Client: The target is molybdopterin-guanine dinucleotide biosynthesis protein B from Comamonadaceae: MKAIGFAGYSGAGKTTVLEQVIRLLRERGERVSVVKHAHHGFDVDLPGKDSWRHRQAGAFEVLVVSDQRLALMREFEQACPELSVHDMLAELDPSVDWAIVEGFKTSDLPKIEIWREPQAHEKPRTLRCLEDAAVVAVATDDADRLRLNGPLTMLDLNDPATIVDWMQAHAGRFAYAGHPDRSTQQQQRHSKESSR

The starting binder is this antibody Fv: VH: EVKLQESGAELVKPGASVKLSCKASGYTFTSYYMDWVKQRPGQGLEWIGNINPGDGKTNYNEKFKNKATLTVDTSSSTAYMQLSSLTSDDSAVYYCARDTGINYPNGEYYIDFWGQGTSVTVSS VL: DIVMTQSQKFMSTSVGDRVSITCKASQNIGNYLSWYQQKPGKSPKPLIYWASNRHTGVPDRFTGSRSGTDFTLTISNVQSEDLADYFCEQTLMYPLTFGAGTKLELK

The predicted pose of the binder on its target:
Amino acid sequence: MKAIGFAGYSGAGKTTVLEQVIRLLRERGERVSVVKHAHHGFDVDLPGKDSWRHRQAGAFEVLVVSDQRLALMREFEQACPELSVHDMLAELDPSVDWAIVEGFKTSDLPKIEIWREPQAHEKPRTLRCLEDAAVVAVATDDADRLRLNGPLTMLDLNDPATIVDWMQAHAGRFAYAGHPDRSTQQQQRHSKESSR
Amino acid sequence: EVKLQESGAELVKPGASVKLSCKASGYTFTSYYMDWVKQRPGQGLEWIGNINPGDGKTNYNEKFKNKATLTVDTSSSTAYMQLSSLTSDDSAVYYCARDTGINYPNGEYYIDFWGQGTSVTVSS
Amino acid sequence: DIVMTQSQKFMSTSVGDRVSITCKASQNIGNYLSWYQQKPGKSPKPLIYWASNRHTGVPDRFTGSRSGTDFTLTISNVQSEDLADYFCEQTLMYPLTFGAGTKLELK
């Protein structure tokens, strides 16, 4: 599995680019999963459905399955003090070729920034890559105005095939075998408890 | 030694054009942008645009897009700025300036050398 | 366009003093900021690039610093030759833009 983030402000064209990237990867024979971080509460369930009633009754987890799809809803009993992108990637089917992450902006996951110059009447927007070392490329329609000639790769926002070509050419950089710190921490905790 | 030698002072009439020159020496001319900067008397600095002497590519401040035309002659290591349809608002000192913005690997861009300036006076 | 604001047009000082000249960017520009010194009748000269790096030959009494979008040029132990206009410039995005300048004067 390979994992890569996509970052960008609302209105930069991130949804449009992601749809095209997913389509192109699928056309090239790759299986793609998506992780989306919702910053506010969300509910994909409907009041009155059996799954909704089970959750209202206090079920920690409801798994709904048919011959066509699976949906898992998990109700965290306590707020996770550190919501980790790596924990969310561990929930995905490991057989996928790519896991695309939308959100988790502060994580250490390598990411492409989608950036478009705001119109003169719009709210000023800043480049995340100026402060986030996990940004490894910037996909933009205005590369000629930006003087980001440092170690960052500049990609053409209007040519999603170029973005996918770059992702595949650098696939080794996005190799993801699991959360190294999580596995190490679990091994360390077991060792410390045994050595008491 | 890096030198940027600008052409001499110009006294011109409204509606005319003028072509300012900036001869570079002491460095590889095609390795740096050449920026042009306007300064009206007692006022601040205003970026007009720049040119990459290696490929002739220009970037203009929109305010000056229909006023200034930037060119280079690499055989003489000389940058030019033509100002057209001159008005009294064009009376200023104009600087050529070496900009480190071409292929600088660390993104540490700035103007590291300034010409002495050319005074342009537009009077009727 | 990125607006660079130098809120102090004039600053009065005495030789030997420490003075701080400020410049605020209208948006995050990272460290893509430079400072220039201009003496009367002369062309500007580079002082600081990348927010805090001194240009070759600039005395170490000149220091640049950044806090978010706020940038500061500090002159410790002011000398009489430091009396000049000081301009900031953002170097991230075209059009490149300057602050309006701060004139450092003797009391």

Where does it sit?

Consultant: Along the target loop around Arg145, Leu146 and Arg147, and against the helical residues Leu130 and Glu131. I call binder residues heavy or light; all others are the target's, and numbering is sequential along each chain. The structures and outcomes here are a model's predictions, plausible but unverified by experiment.

Client: What do light Thr91Phe and Met93Arg do?

Consultant: In CDR-L3, light Thr91 grazes Arg147, while light Met93 rests on Trp115, Arg145 and Leu146. Predicted binding is essentially unchanged, so the starting design remains the template, our best so far. Light Arg93 forms salt bridges with Glu117 and Asp142, but leaving Trp115 and approaching the positive Arg145 may offset the benefit.

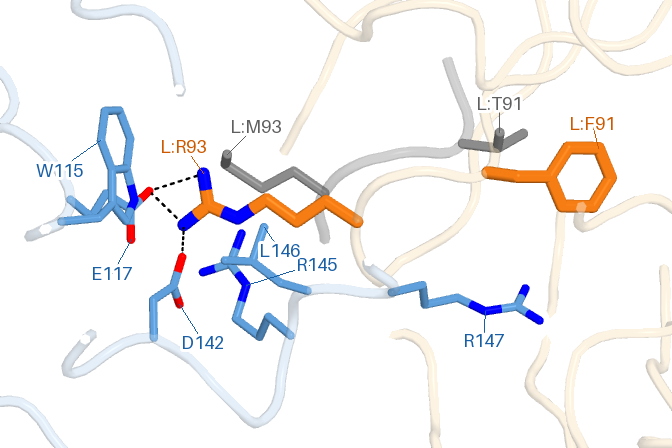
Light Met93Arg and Thr91Phe near target Glu117, Asp142 and Arg147, with old side chains gray, new ones orange and target residues blue. Here and below, any dashes link polar atoms that lie close in one sampled model; a bond that most other predictions lack is treated as absent in the text.

Client: And heavy Gly101Asp with light Pro95Glu?

Consultant: The glycine brushes Arg147 and the proline brushes Arg145. This design scores below the template. Neither acid finds a steady partner despite those arginines, and replacing glycine and proline may disturb the shapes of the binder's loops.

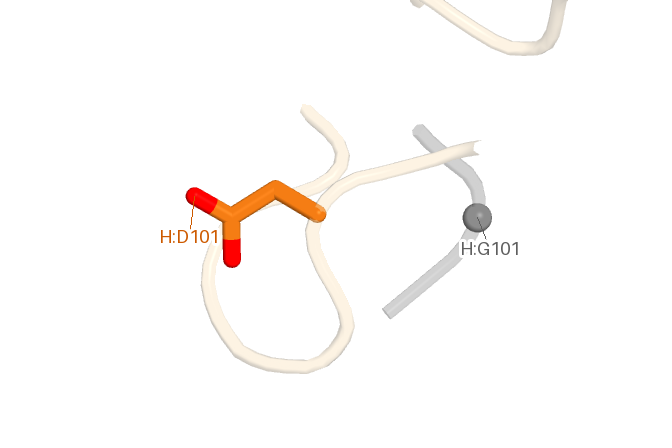
Heavy Gly101Asp, with the old binder overlaid on the new pose.

Client: What about light Leu92Phe and Tyr94Met?

Consultant: Light Leu92 lies against Leu130 and pairs its backbone with that of Arg147. Light Tyr94 hydrogen-bonds to Arg145 and contacts both arginines. Predicted binding is greatly reduced. The binder has no reliable placement, so I can only infer that one or both original side chains support the backbone pairing.

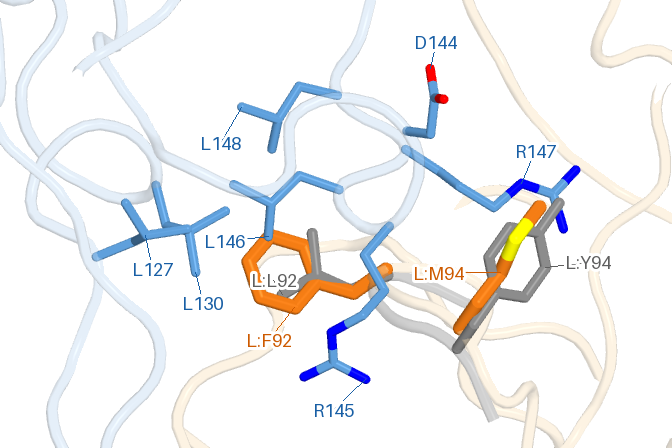
Light Leu92Phe and Tyr94Met with target Leu130, Arg145 and Arg147.

Client: How do heavy Gly101Pro and Asn103Phe fare?

Consultant: Both are in CDR-H3, where heavy Gly101 skims Arg147 and heavy Asn103 has no lasting contact. The pair is predicted to be damaging. Heavy Thr100 gains a hydrogen bond to Arg147, but neither new residue engages the target. The loop may need glycine's backbone freedom.

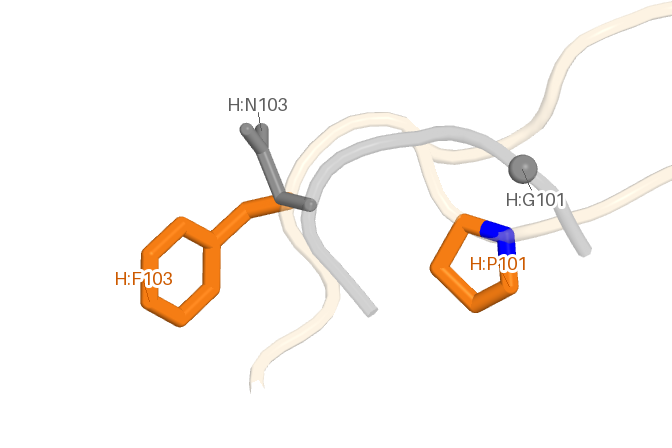
Heavy Gly101Pro and Asn103Phe, with the old binder overlaid on the new pose.

Client: What happens with light Leu92Ile and Met93Pro?

Consultant: The leucine contacts Leu130 and the backbone of Arg147; the methionine covers Trp115, Arg145 and Leu146. The design scores far below the template, and its position on the target is uncertain. Isoleucine branches close to the backbone and proline restricts it, so either might distort the stretch that pairs with the target loop.

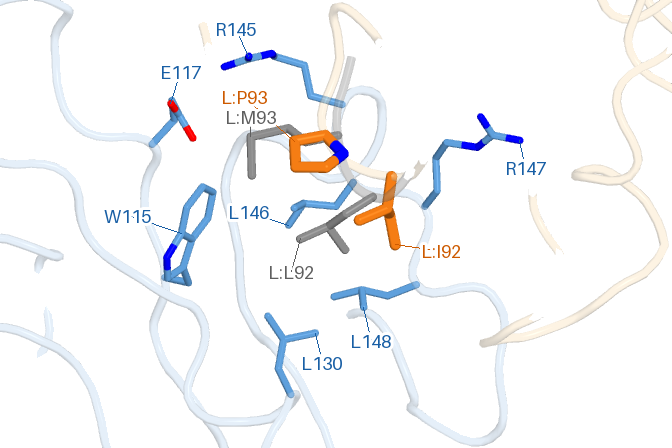
Light Leu92Ile and Met93Pro, overlaid on the earlier design's pose, with target Trp115, Leu130 and Leu146.

Client: Suppose we take heavy Gly101Ser and light Gly30Ser.

Consultant: These glycines just reach Arg147 and Leu130, respectively. Predicted binding is reduced. In CDR-L1, light Ser30 settles against Leu130 while light Tyr32 loses that contact, possibly a poor exchange. Heavy Ser101 holds nothing steadily, and either mutation could be responsible.

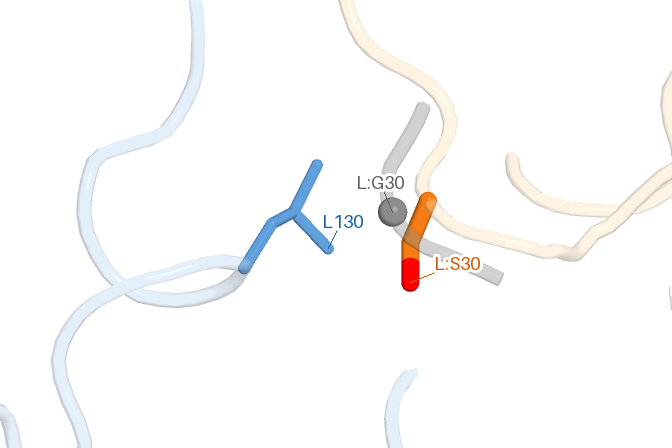
Light Gly30Ser with target Leu130.

Client: And light Tyr32Val with Leu92Asp?

Consultant: Both original residues lean on Leu130, and the tyrosine also meets Leu148. This is predicted to be severely damaging, with no dependable bound arrangement to inspect. Shrinking the aromatic side chain and putting a charge beside the target's leucines probably spoils a hydrophobic patch.

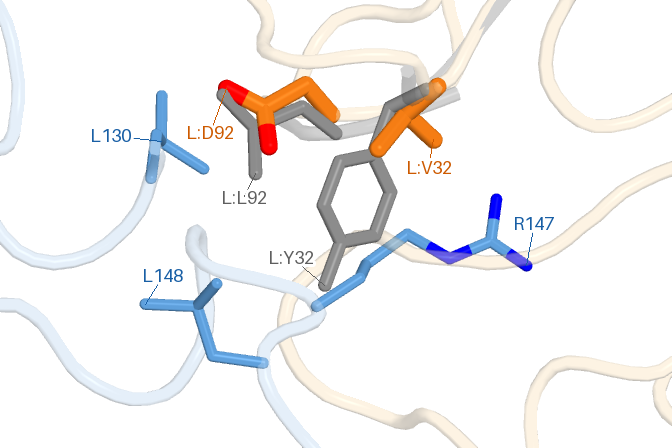
Light Leu92Asp and Tyr32Val, overlaid on the earlier design's pose, with target Leu130, Arg147 and Leu148.

Client: What of heavy Asn59Tyr and light Leu92Trp?

Consultant: Heavy Asn59, in CDR-H2, has a marginal contact with Asp144, while light Leu92 sits on Leu130. Predicted binding is sharply reduced, and no convincing complex emerges. Tryptophan may be too bulky here. Aromatic, branched and acidic replacements of light Leu92 all accompany large losses, suggesting that leucine's shape matters, although each comes with a second mutation.

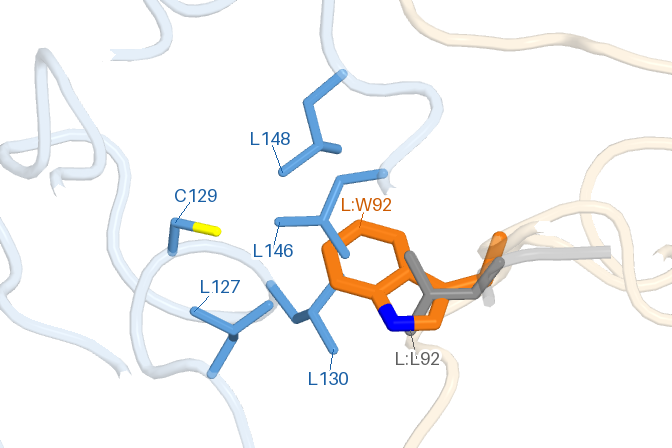
Light Leu92Trp with target Leu127, Leu130, Leu146 and Leu148.

Client: How about heavy Tyr104Leu and light Met93Gln?

Consultant: Heavy Tyr104 has no stable partner in the template, and light Met93 touches Trp115, Arg145 and Leu146. The pair is predicted to be tolerated, without a gain. Light Gln93 keeps the contacts with Arg145 and Leu146, while heavy Leu104 stays unengaged. The Trp115 contact therefore seems dispensable.

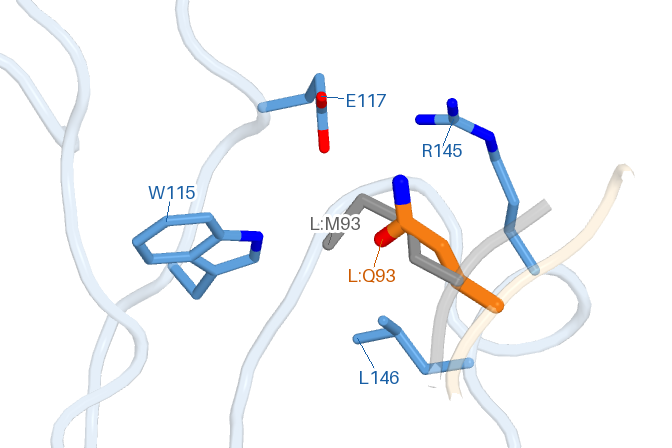
Light Met93Gln with target Trp115, Arg145 and Leu146.

Client: And heavy Asp99Glu with Asn103Ser?

Consultant: Heavy Asp99, in CDR-H3, makes a salt bridge with Arg147; heavy Asn103 has no consistent contact. This design scores level with the template, which stays. The longer acid preserves the bridge, and light Tyr94 adds a hydrogen bond to Arg147. Charge appears to matter more than exact length here.

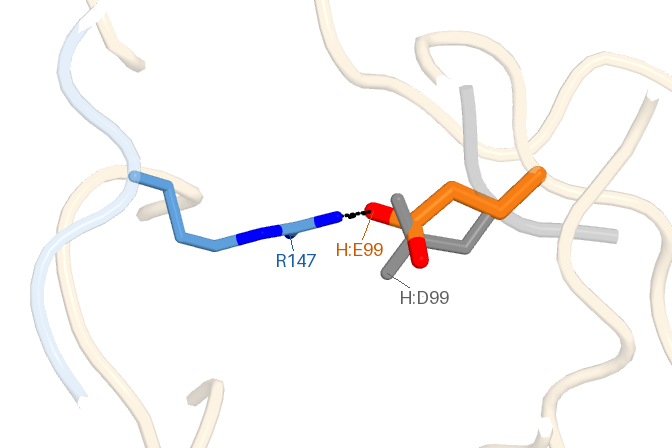
Heavy Asp99Glu with target Arg147.

Client: What do heavy Glu108Tyr and light Met93Arg do together?

Consultant: Heavy Glu108, in CDR-H3, lacks a steady contact, and light Met93 still rests on Trp115, Arg145 and Leu146. Predicted binding is improved, and both mutations enter the template. Light Arg93 bridges to Glu117 and Asp142 while lying along Leu146 and the like-charged Arg145. Heavy Tyr108 only grazes Asn149, and heavy Tyr109 gains contact with Leu148. The same arginine gives no gain alongside light Thr91Phe, so the accompanying mutation seems to matter, though the contacts do not clearly show why.

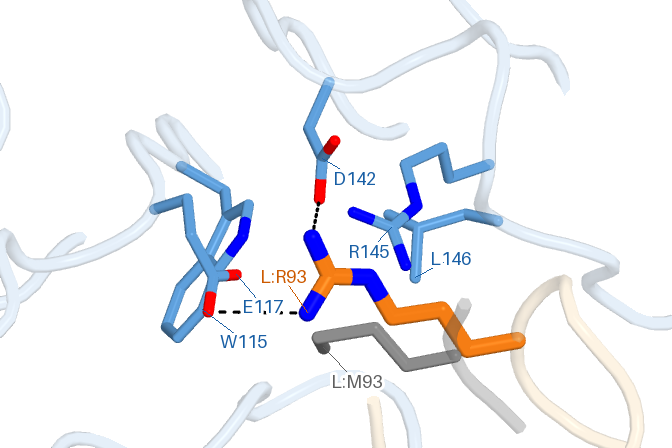
Light Met93Arg with target Glu117, Asp142 and Arg145.

Client: From there, what about heavy Tyr108Glu and Tyr109Phe?

Consultant: The first restores glutamate where tyrosine grazes Asn149. Heavy Tyr109 lies against Arg147, Leu148 and Asn149, and hydrogen-bonds to the backbones of Leu148 and Gly150. The result scores below the template. Heavy Phe109 retains only Arg147, although heavy Asn106 gains a backbone hydrogen bond to Asn149. Losing the hydroxyl may loosen the ring's hold on this loop, but the reversion could also contribute.

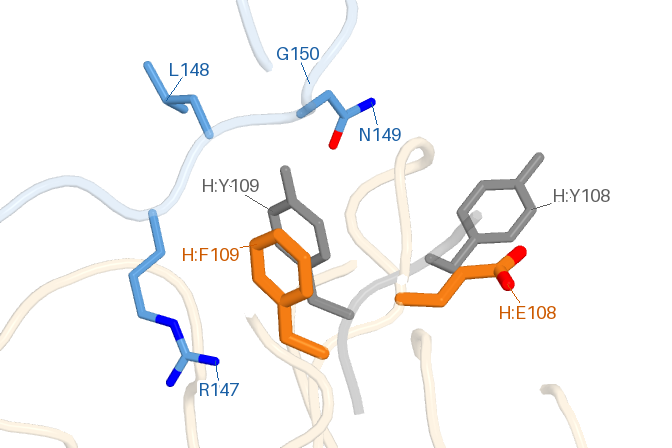
Heavy Tyr109Phe and Tyr108Glu with target Arg147, Leu148, Asn149 and Gly150.

Client: And light Thr91Asp with Arg93Trp?

Consultant: The threonine skims Arg147, and the arginine holds Glu117 and Asp142. Predicted binding is about unchanged, so the template stands. Light Trp93 gives up the salt bridges and lies against Trp115, Leu127, Arg145 and Leu146, while light Asp91 makes a backbone hydrogen bond to Arg147. Broader packing, perhaps helped by that bond, seems able to replace the charge pairing.

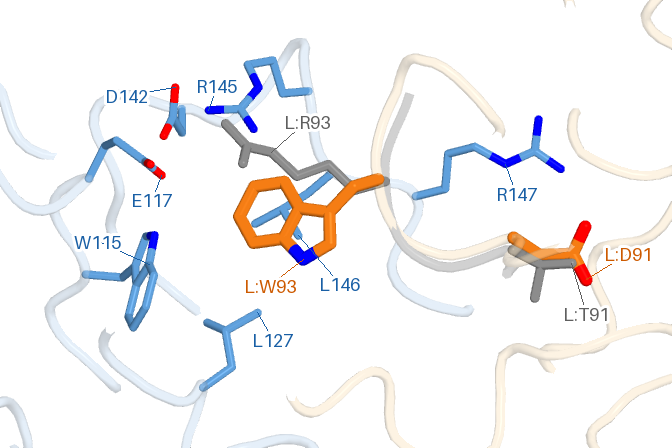
Light Arg93Trp and Thr91Asp with target Trp115, Leu127, Leu146 and Arg147.

Client: How do light Gly30Lys and Pro95Leu fare?

Consultant: Light Gly30 just reaches Leu130 and Glu131; light Pro95 has no lasting contact in this template. They are predicted to be highly damaging, and the binder cannot be placed with confidence. Lysine may crowd the helix despite the nearby acid, or CDR-L3 may need its proline to hold its shape.

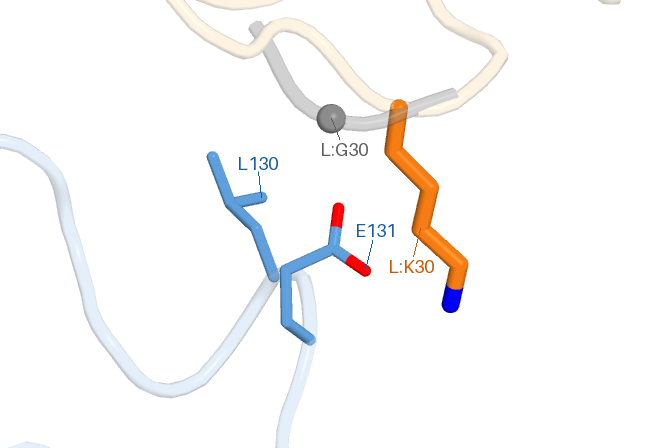
Light Gly30Lys with target Leu130 and Glu131.

Client: What about heavy Tyr108Phe and light Gly30Asn?

Consultant: The tyrosine brushes Asn149, and the glycine brushes Leu130 and Glu131. Here predicted binding is reduced. Light Asn30 contacts Leu130 and hydrogen-bonds to its backbone, and Asn149 gains bonds from heavy Gly107 and light Tyr32. However, light Tyr32 leaves Leu130, as it does with serine at light position 30, and heavy Tyr109 loses its bond to Leu148. A side chain replacing this glycine may displace a more useful contact, though the heavy mutation cannot be excluded.

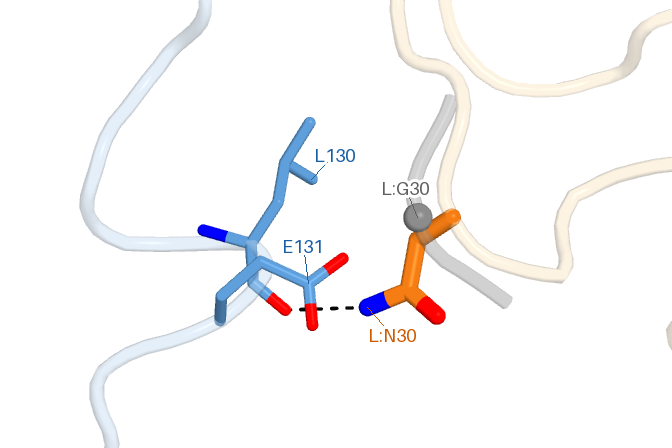
Light Gly30Asn with target Leu130 and Glu131.

Client: And heavy Tyr109Ile with light Thr91Gln?

Consultant: Heavy Tyr109 spans Arg147 to Gly150 through packing and hydrogen bonds, while light Thr91 grazes Arg147. The pair is predicted to be advantageous, and both mutations join the template. Heavy Ile109 keeps the packing on Arg147, Leu148 and Asn149 and makes a backbone hydrogen bond to Asn149. Heavy Tyr104 now meets Asn149, heavy Gly107 pairs backbones with Gly150, and light Leu92 reaches Leu146. The smaller side chain may let CDR-H3 settle closer. Light Gln91 still only grazes Arg147, but its share cannot be separated.

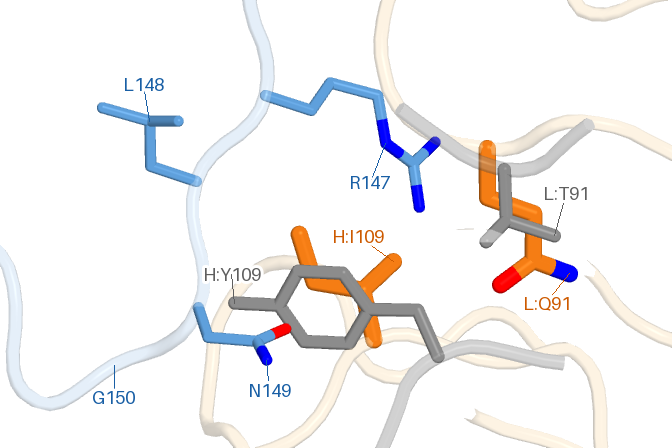
Heavy Tyr109Ile and light Thr91Gln with target Arg147, Leu148, Asn149 and Gly150.

Client: What do heavy Tyr108Pro and light Leu96Val do?

Consultant: Heavy Tyr108 lightly touches Asn149, and light Leu96, in CDR-L3, presses against Arg147. This design scores below the template. The shorter valine scarcely reaches Arg147. Despite new hydrogen bonds to Asn149, heavy Tyr104 and Gly107 lose their contacts with target Gly150, and heavy Ile109 leaves Leu148. Proline may reshape CDR-H3 while valine weakens the packing around the arginine.

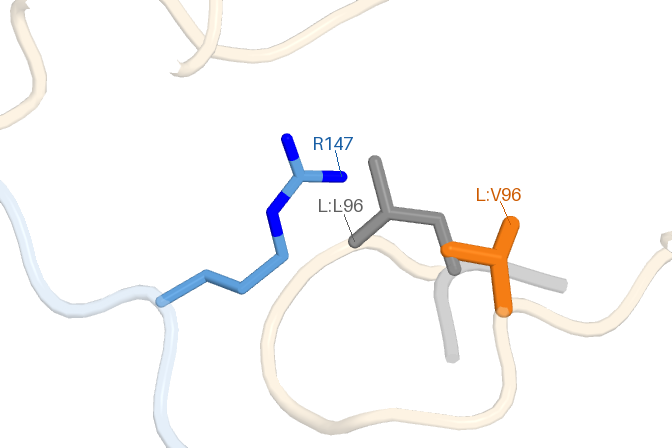
Light Leu96Val with target Arg147.

Client: Which design is best overall?

Consultant: The one carrying heavy Glu108Tyr and Tyr109Ile with light Thr91Gln and Met93Arg: VH: EVKLQESGAELVKPGASVKLSCKASGYTFTSYYMDWVKQRPGQGLEWIGNINPGDGKTNYNEKFKNKATLTVDTSSSTAYMQLSSLTSDDSAVYYCARDTGINYPNGYIYIDFWGQGTSVTVSS VL: DIVMTQSQKFMSTSVGDRVSITCKASQNIGNYLSWYQQKPGKSPKPLIYWASNRHTGVPDRFTGSRSGTDFTLTISNVQSEDLADYFCEQQLRYPLTFGAGTKLELK

It scores far above the starting design, though confidence in its predicted interface is only moderate.

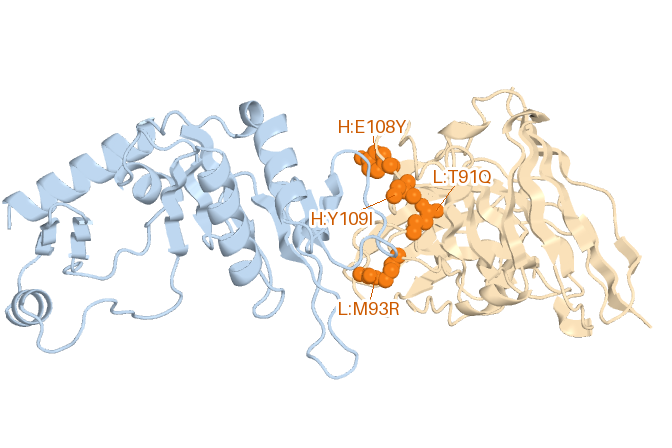
The whole final complex, with the target pale blue, the binder pale orange and side chains that differ from the start as orange spheres.

Client: So what does this target want from a binder?

Consultant: The predictions favor a CDR-L3 that pairs its backbone with Arg145 and Arg147, using light Tyr94 and Leu92. Around Arg147 they favor an acid at heavy position 99 and packing from light Leu96. Leu130 is covered by the hydrophobic side chains of light Leu92 and Tyr32. Light position 93 is more permissive: arginine reaches Glu117 and Asp142, but other long side chains lying on Arg145 and Leu146 also fit.

In CDR-H3 they favor isoleucine at heavy position 109, seen together with light Gln91, and tyrosine at 108, with heavy Tyr104 and Gly107 following the target from Leu148 to Gly150. Salt bridges from heavy Lys57 to Asp144, light Arg66 to Glu131 and light Asp1 to Arg145 complete the modelled interface, though no mutation tests them.

The predictions argue against replacing light Leu92 above all, and also light Gly30, light Pro95 or heavy Gly101, or adding prolines to the contact loops. Since every design changes two residues, these preferences are inferences from pairs.